# Side-chain substitutions in a minibinder against a Bradyrhizobium PEP-CTERM protein

This site on a PEP-CTERM sorting domain-containing protein from Bradyrhizobium mixes three kinds of chemistry: exposed strand backbone, aromatic and aliphatic side chains, and scattered aspartates. A binder must supply hydrogen-bond partners and cover nonpolar surface while accommodating negative charge. Nothing here was assayed; all structures and effects on binding are model predictions.

Target sequence: MKSWIIATTLGLVLGAASANAATITDNFSFLDGSNTVIANGSFSYSSAATGTIGFSDLSAFTFNAFGQAYDLAFVNGIPTDPSFQNYVYFGYDVTEHQFVPAPIDGYFGPTSAILAATDGFTGFFVSPLPGQADPAGTGSDGQIAVYTTVNDVTDVSLVNAKTLVQSIPEPSTWVLTILGFVVLAAVAHRRKYSPKLSVGWR

Starting 77-residue binder: SKIRKMRITIRDDDGEPLLELELEVTDDGVRVRRMKPTSEDLRVATVEAERKGDALLVRGFDKDGTELFRIPLRVAA

Co-folded model of the target and the binder:
């Protein structure tokens, strides 16, 4: 009796402690007017994070647009350059689950960014549309620019998004753990009640 | 002075070109050499390019002077 209570209590405490220290992954997509994905990404942070977080608070990051893919190593590789202020920005409110656009001082004056990592040759820059006063950028239109440079030719692909959607699935580890536990419990329950049931069913 | 060429392709949400620009970059400035609209729906009427050192700023405007895009770039070495 007491050993079952201790084992159950320990399991709940371990589960609660793991949930408090879990990695949270947010997936996001920019859609056109036909709900087609034109850019997407993900980022991961600690469940212990509070307030507004930036790139330095992320354990993982991906962004995909125009056949280009960027990760956290790419972002961290953007150099500081005094003659050209590189655009590196990520702002996310973990309580409200929304991006926090901010003005980024640049060589040609301030401009707002939703997320950015570019040196002007490679990378990405996502901004509110010019003339919009939506500081949060949640579900709003956004302008997505992607930079590529080949043989001293810089190509910028630019598109306007109509919608930003987000999904924050439960961590796959927790989902698999819960499903595995449910499966194990179901198997144990079936053996206890009807060990011959599988034979009768074929 | 050395003339360098840069190409900017602005695309729609399907990845199709809307506007193709060629820029001529010199030691003391930049100018838009070519503006090739590829879509009848393009609102861009004018394009301005400005250079400060190693930085370029390219801006597009509609017929009423409303800024439609702002693209910071760097001069390729």
């Amino acid at each position: 009796m007491k050993s079952w209570i201790i084992a159950t209590t320990l399991g709940l405490v371990l589960g609660a402690a793991s949930a408090n220290a879990a990695t949270i992954t947010d997936n996001f997509s920019f859609l056109d007017g036909s709900n087609t994905v034109i850019a997407n990404g993900s980022f991961s942070y600690s469940s212990a994070a509070t307030g507004t977080i930036g790139f330095s608070d992320l354990s993982a990051f991906t962004f995909n647009a125009f056949g280009q893919a960027y990760d956290l190593a790419f972002v961290n590789g953007i150099p500081t350059d005094p003659s050209f202020q590189n655009y590196v920005y990520f702002g996310y409110d973990v309580t409200e689950h929304q991006f926090v656009p901010a003005p980024i001082d640049g060589y040609f004056g301030p401009t707002s960014a939703i997320l950015a990592a570019t040196d002007g040759f490679t990378g990405f820059f996502v901004s509110p549309l010019p003339g919009q006063a939506d500081p949060a950028g949640t579900g709003s239109d956004g302008q997505i620019a992607v930079y590529t440079t080949v043989n001293d030719v810089t190509d910028v692909s630019l598109v306007n998004a109509k919608t930003l959607v987000q999904s924050i699935p439960e961590p796959s580890t927790w989902v698999l753990t819960i499903l595995g536990f449910v499966v194990l419990a179901a198997v144990a329950h079936r053996r206890k009640y009807s060990p011959k049931l599988s034979v009768g069913w074929r | 002075s050395k003339i360098r060429k840069m190409r900017i392709t602005i695309r729609d949400d399907d990845g199709e070109p809307l506007l193709e620009l060629e820029l001529e970059v010199t030691d003391d400035g930049v100018r838009v050499r070519r503006m090739k609209p590829t879509s009848e729906d393009l609102r861009v009427a004018t394009v301005e390019a400005e250079r400060k050192g190693d930085a370029l700023l390219v801006r597009g405007f509609d017929k009423d002077g409303t800024e439609l895009f702002r693209i910071p770039l760097r001069v390729a070495a």

Initially, binder strand 2 pairs with the target backbone at V156, strands 5 and 6 meet target Y107 and F108, and strand 7 runs past target Y147. Each variant modifies the working design, the best so far, and is compared with it.

## 1. R7N/T9V

R7N/T9V scores level with the starting design and is not retained. Binder N7, in a loop, gains a backbone hydrogen bond to target T154. On strand 2, V9 keeps the pairing with target V156 but loses threonine's hydrogen bond to D155. The gain and loss may offset each other.

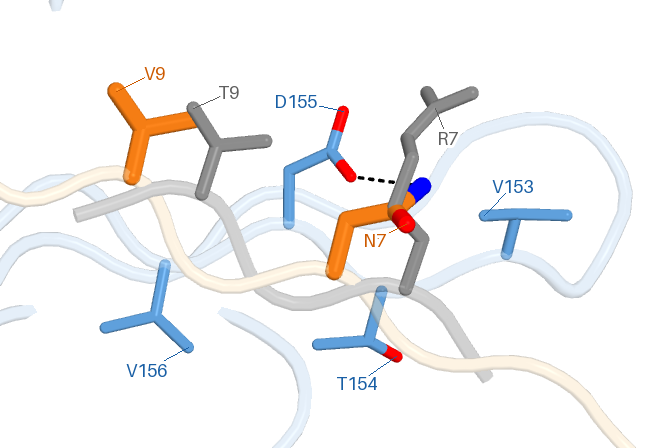
R7N/T9V beside target T154, D155 and V156, with old side chains gray, new ones orange and target residues blue. These views use one predicted model apiece and draw its polar contacts as dashes; only those that persist from model to model count as bonds in the text.

## 2. D13M

D13M scores above the working design and replaces it. The binder's loop aspartate lay against target D32, whereas methionine reaches target I38 and F66. Exchanging a like-charge approach for nonpolar contact plausibly explains the gain. Binder R11 also leaves target F66, contacts D155 and gains a backbone hydrogen bond to V156.

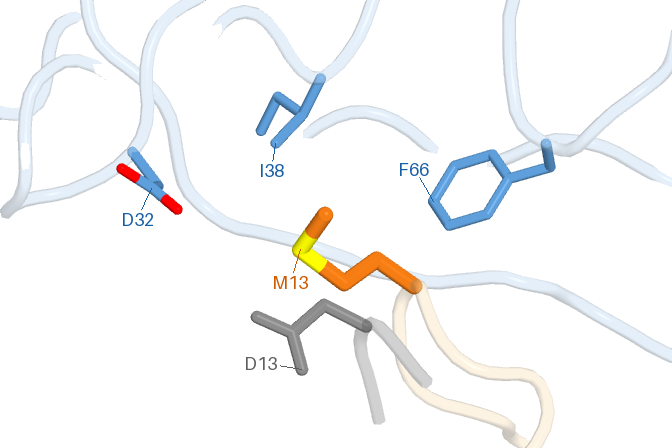
D13M with target D32, I38 and F66, the old binder superimposed on the new pose.

## 3. R74M

Predicted affinity is lower with R74M, which is discarded. Binder R74, on strand 7, contacts target F84, D119, G120 and F121. Methionine gains Q85 and a backbone hydrogen bond to G120 but leaves F84 and D119, and binder R11 loses its pairing with target V156. Arginine's charged, hydrogen-bonding tip may suit this partly acidic region better.

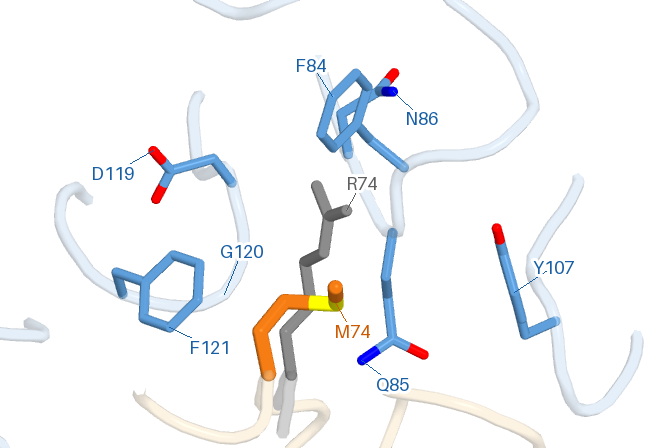
R74M among target F84, Q85, D119, G120 and F121.

## 4. E50S/A55H

E50S/A55H is inferior by the score and is dropped. On binder strand 5, serine trades glutamate's contact with target F108 for a hydrogen bond to Y107. On strand 6, histidine keeps target F84 and F108 but loses alanine's contact with Y107. Either substitution could impair the fit to these rings.

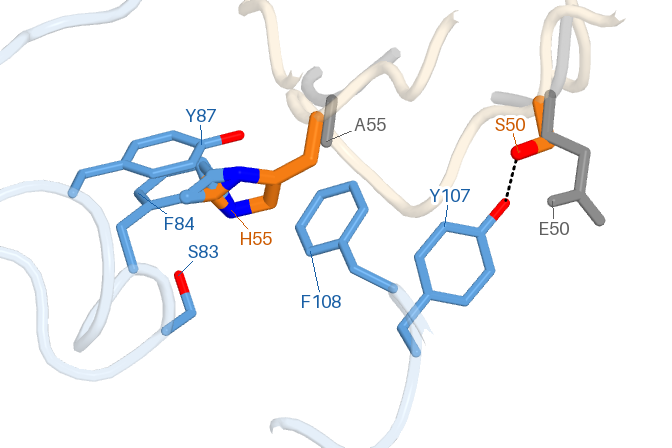
E50S/A55H near target F84, Y107 and F108.

## 5. A55Y

A55Y scores far below the working design and is set aside. Binder A55 nestles among target F84, Y107 and F108, while tyrosine reaches only F108. That the larger residue touches fewer rings suggests a space suited to a methyl group, consistent with the histidine variant.

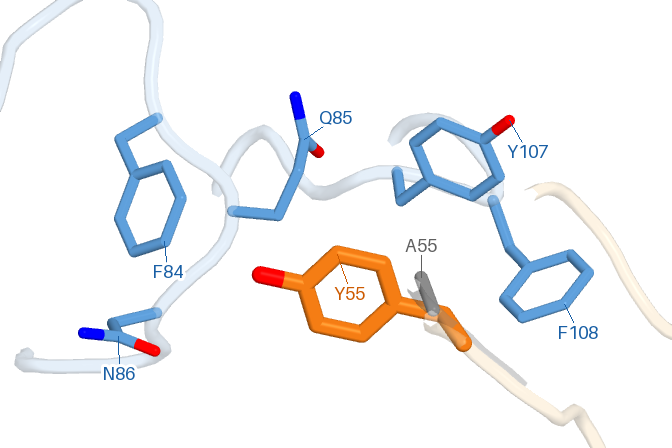
A55Y with target F84, Y107 and F108.

## 6. L68F/R74Q

L68F/R74Q is computed to be unfavorable and is not kept. Binder position 68, on strand 7, loses its backbone hydrogen bond to target Q143 and has no persistent contact left. Q74, like methionine before it, leaves target F84 and D119 for Q85. This fits a preference for arginine, although L68F may contribute.

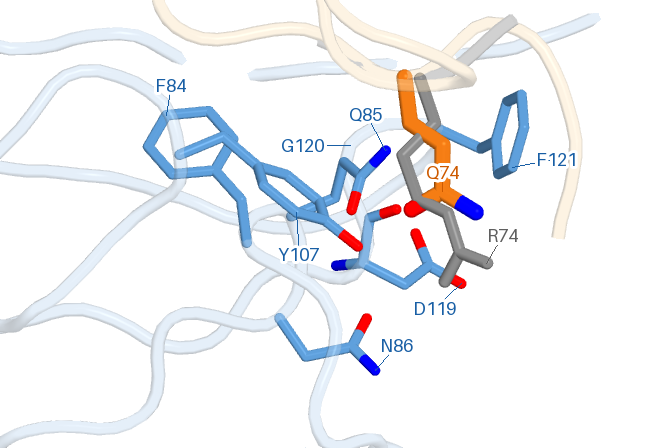
R74Q near target F84, Q85, D119 and F121.

## 7. E67T

E67T leaves the score essentially unchanged, and the working design stands. The binder's loop glutamate rests against target P130, whereas threonine only grazes D141. The backbone hydrogen bond to target Q143 passes from binder L68 to R70. The P130 contact appears dispensable.

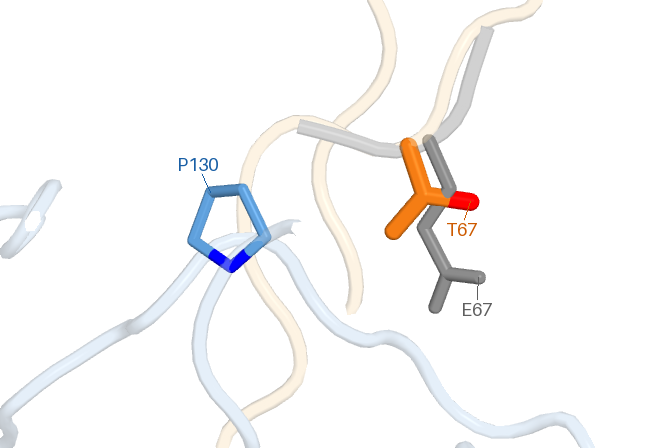
E67T beside target P130.

## 8. I8P/G53N

Predicted affinity is higher with I8P/G53N, which becomes the working design. Both positions lie in binder loops, and position 8 is marginal to the interface before and after. Where glycine had no lasting contact, N53 meets target S83 and hydrogen-bonds to Y107. Binder T9 and R74 also gain hydrogen bonds to target D155 and D119, respectively. The new amide and a stiffer proline loop could both help; their effects are not separated.

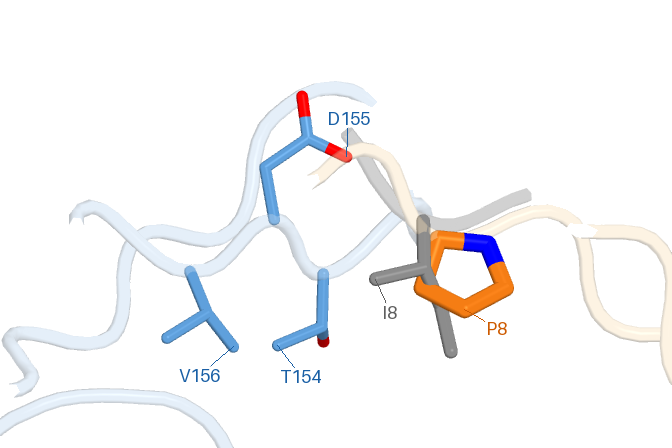
I8P near target T154, D155 and V156.

## 9. K52E/L73F

K52E/L73F is neutral by the score and is not adopted. On binder strand 5, E52 loses lysine's hydrogen bond to the target Y107 backbone but lies against Y107 and F108. On strand 7, F73 contacts target V156 where leucine contacted Y147. Nonpolar contact survives at both positions, which may explain the tolerance.

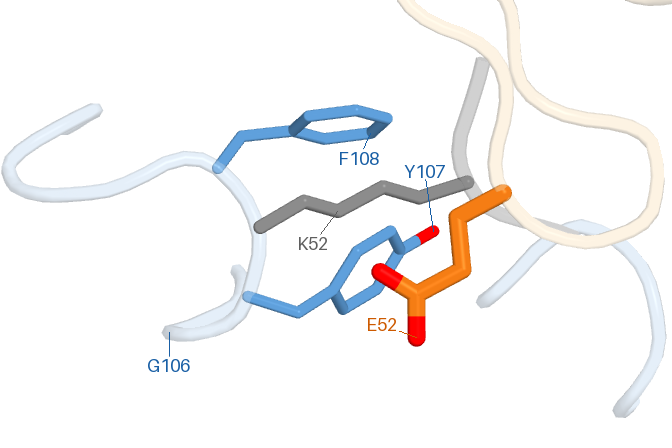
K52E with target G106, Y107 and F108.

## 10. L73E

L73E scores far below the working design and is discarded. Binder L73 lay against target Y147, but the variant yields no reliable pose, so its contacts cannot be described. A carboxylate would probably be costly to desolvate beside this aromatic ring.

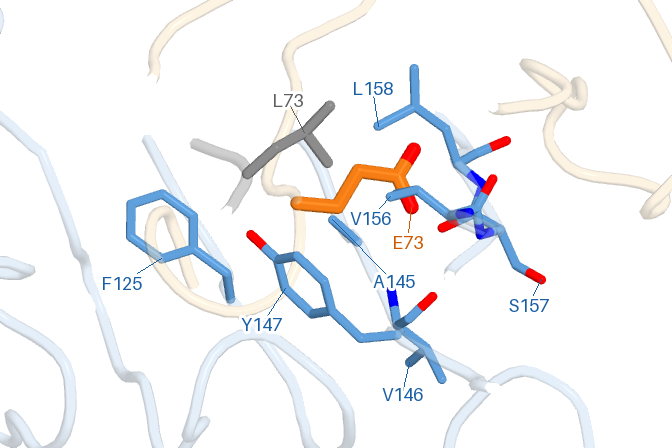
L73E superimposed on the earlier design's pose, with target F125, Y147, V156 and L158.

## 11. D54I

D54I makes no appreciable difference to the score and is not retained. In this binder loop, isoleucine keeps aspartate's contact with target S83 and adds F84. The extra nonpolar contact brings no evident benefit, so the position seems permissive.

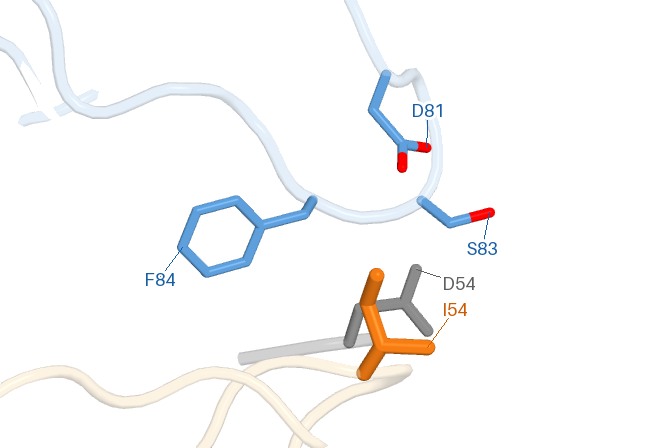
D54I beside target D81, S83 and F84.

## 12. T9E/L73F

Predicted affinity is much lower with T9E/L73F, and the pair is dropped. Binder F73 keeps contact with target Y147. E9 still pairs with target V156 but loses the hydrogen bond to D155. Binder R11 loses its D155 salt bridge and V156 pairing, and M13 leaves target F66. Because L73F was tolerated alongside K52E, repulsion between binder E9 and target D155 is the likelier cause, though T9E is not tested alone.

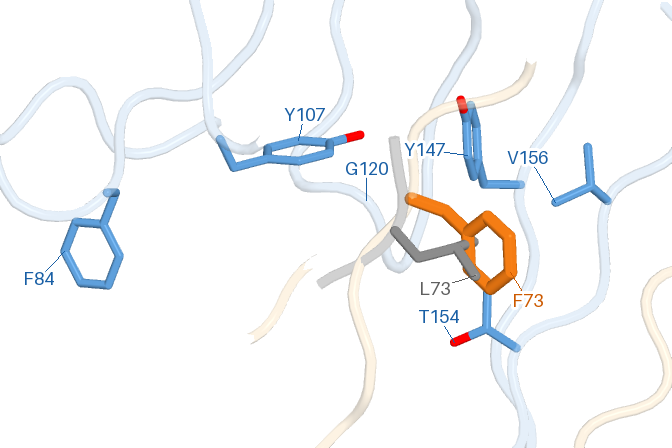
L73F near target Y147, T154 and V156.

## 13. R11M

R11M is computed to be strongly unfavorable, so arginine stays. On binder strand 2, methionine preserves the backbone hydrogen bonds to target V156 and L158 and touches D155 and S157, but it cannot form the salt bridge to D155. With strand pairing intact, the missing charge is the most direct explanation.

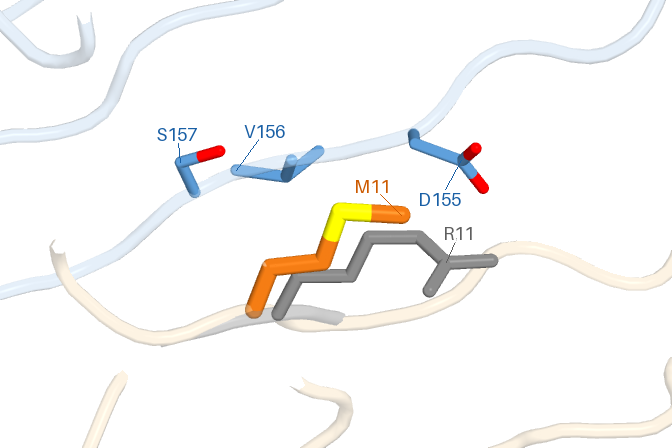
R11M with target D155, V156 and S157.

## 14. L68Y/R74K

L68Y/R74K is far inferior by the score and is set aside. Binder Y68, like phenylalanine, loses the backbone hydrogen bond to target Q143. K74 preserves the working design's salt bridge to target D81 and its contacts with F84, G120 and F121, but loses the hydrogen bond to the D119 backbone. Charge alone may not replace arginine, or the ring at binder position 68 may be responsible.

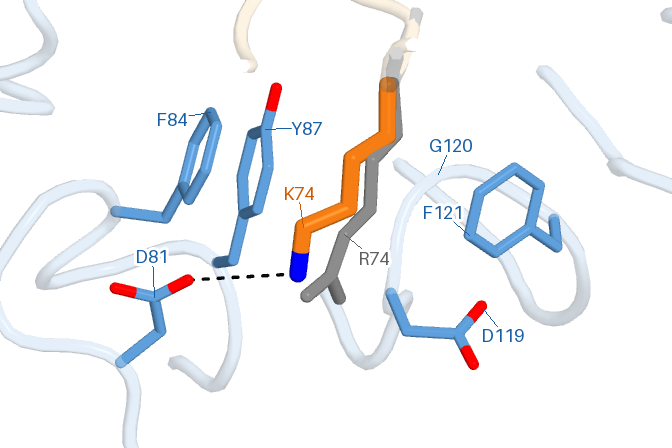
R74K among target D81, F84, D119 and F121.

## 15. I10E/L73V

I10E/L73V scores well below the working design and is not kept. On binder strand 2, E10 only brushes target L158, which isoleucine covered. The shorter V73 leaves target Y147 for T154. The pose moves and the strand pairing slips, with binder R7 now bonded to target V156 and T9 to L158. Both original side chains may help hold the register.

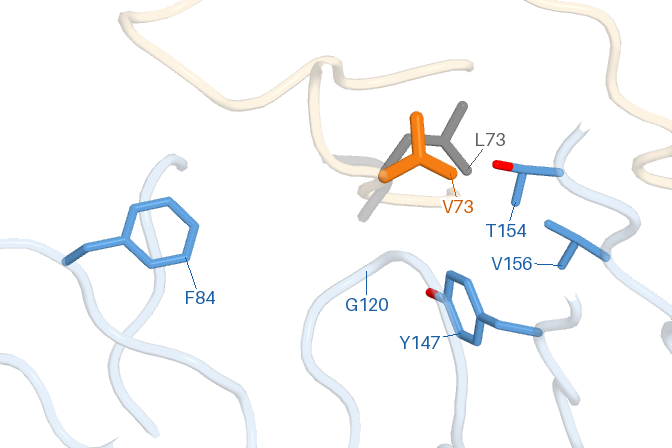
L73V near target Y147, T154 and V156.

## 16. R7L/R70K

Predicted affinity is markedly lower with R7L/R70K, which is discarded. Binder position 7 remains peripheral. On strand 7, K70 loses arginine's backbone hydrogen bond to target Q143, as does the neighboring L68, and binder P72 leaves target F125. Strand 7 may be less well seated, but these contacts do not fully explain so large a decline.

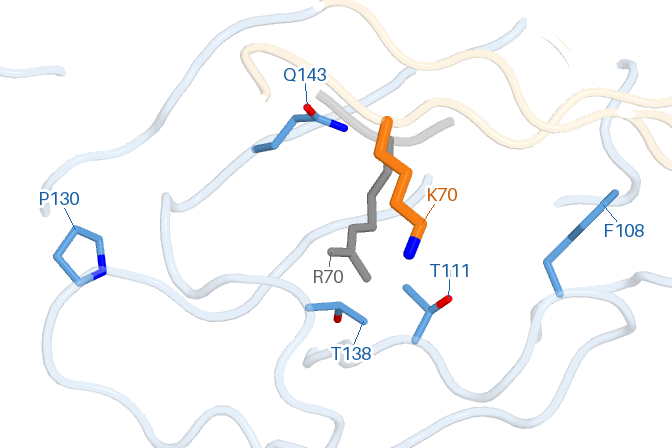
R70K near target P130, T138 and Q143.

## 17. L57M/I71L

L57M/I71L is superior by the score and becomes the working design. On binder strand 6, M57 contacts target F108 as leucine did. On strand 7, L71 keeps target V156 but gives up L158. Binder D54 gains a backbone hydrogen bond to target S83. These conservative substitutions may refine the fit, though the contacts do not establish which one matters.

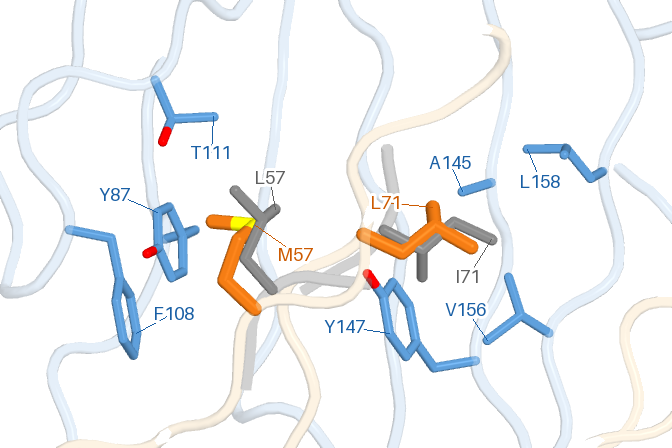
L57M/I71L with target F108, Y147, V156 and L158.

## 18. A55Y/L73S

A55Y/L73S is computed to be highly unfavorable and is dropped. Binder Y55 contacts target F84 and Y107 and hydrogen-bonds to the F84 backbone, but loses F108. S73 exchanges contact with target Y147 for a hydrogen bond to the G120 backbone. The pose shifts, and binder N53 and D54 lose interactions with target S83. A55Y was already strongly unfavorable alone, so the cost of serine is unresolved.

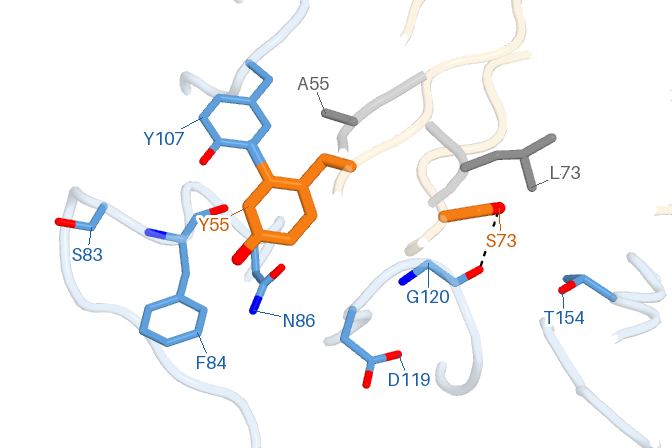
A55Y/L73S near target S83, F84, Y107 and G120.

## Final design and site preferences

The best design is variant 17, which carries I8P/D13M/G53N/L57M/I71L. It scores far above the starting binder, and its interface is predicted with confidence.

Final binder sequence: SKIRKMRPTIRDMDGEPLLELELEVTDDGVRVRRMKPTSEDLRVATVEAERKNDALMVRGFDKDGTELFRLPLRVAA

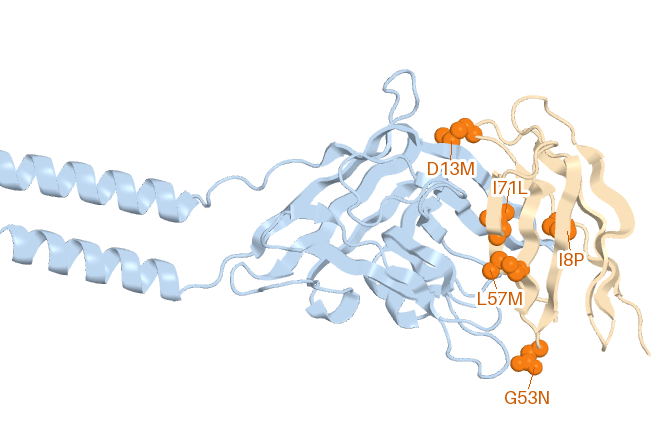
The final complex, with the target pale blue, the binder pale orange and side chains that differ from the start shown as orange spheres.

Along the target strand from D155 to L158, the predictions favor backbone pairing through binder T9 and R11, with arginine supplying a salt bridge to D155. They also favor a nonpolar side chain at binder position 13, where methionine covers target I38, F66 and V159. Paired substitutions suggest keeping position 10 hydrophobic and avoiding an acid at position 9.

At the target's F84, Y107 and F108 rings, the predictions favor a small residue at binder position 55 and strongly disfavor tyrosine. N53 offers a hydrogen bond nearby and M57 a nonpolar contact, although each was introduced with a second substitution.

On binder strand 7, the predictions favor a sizeable hydrophobic residue at position 73 against target Y147, where glutamate should be avoided. Arginine is preferred at position 74, reaching target D81, D119 and the adjacent phenylalanines. Less directly, they support keeping binder L68 and R70 near target Q143 and avoiding aromatic rings at position 68. Binder loop positions 54 and 67 each accept the substitution tried, with little predicted change.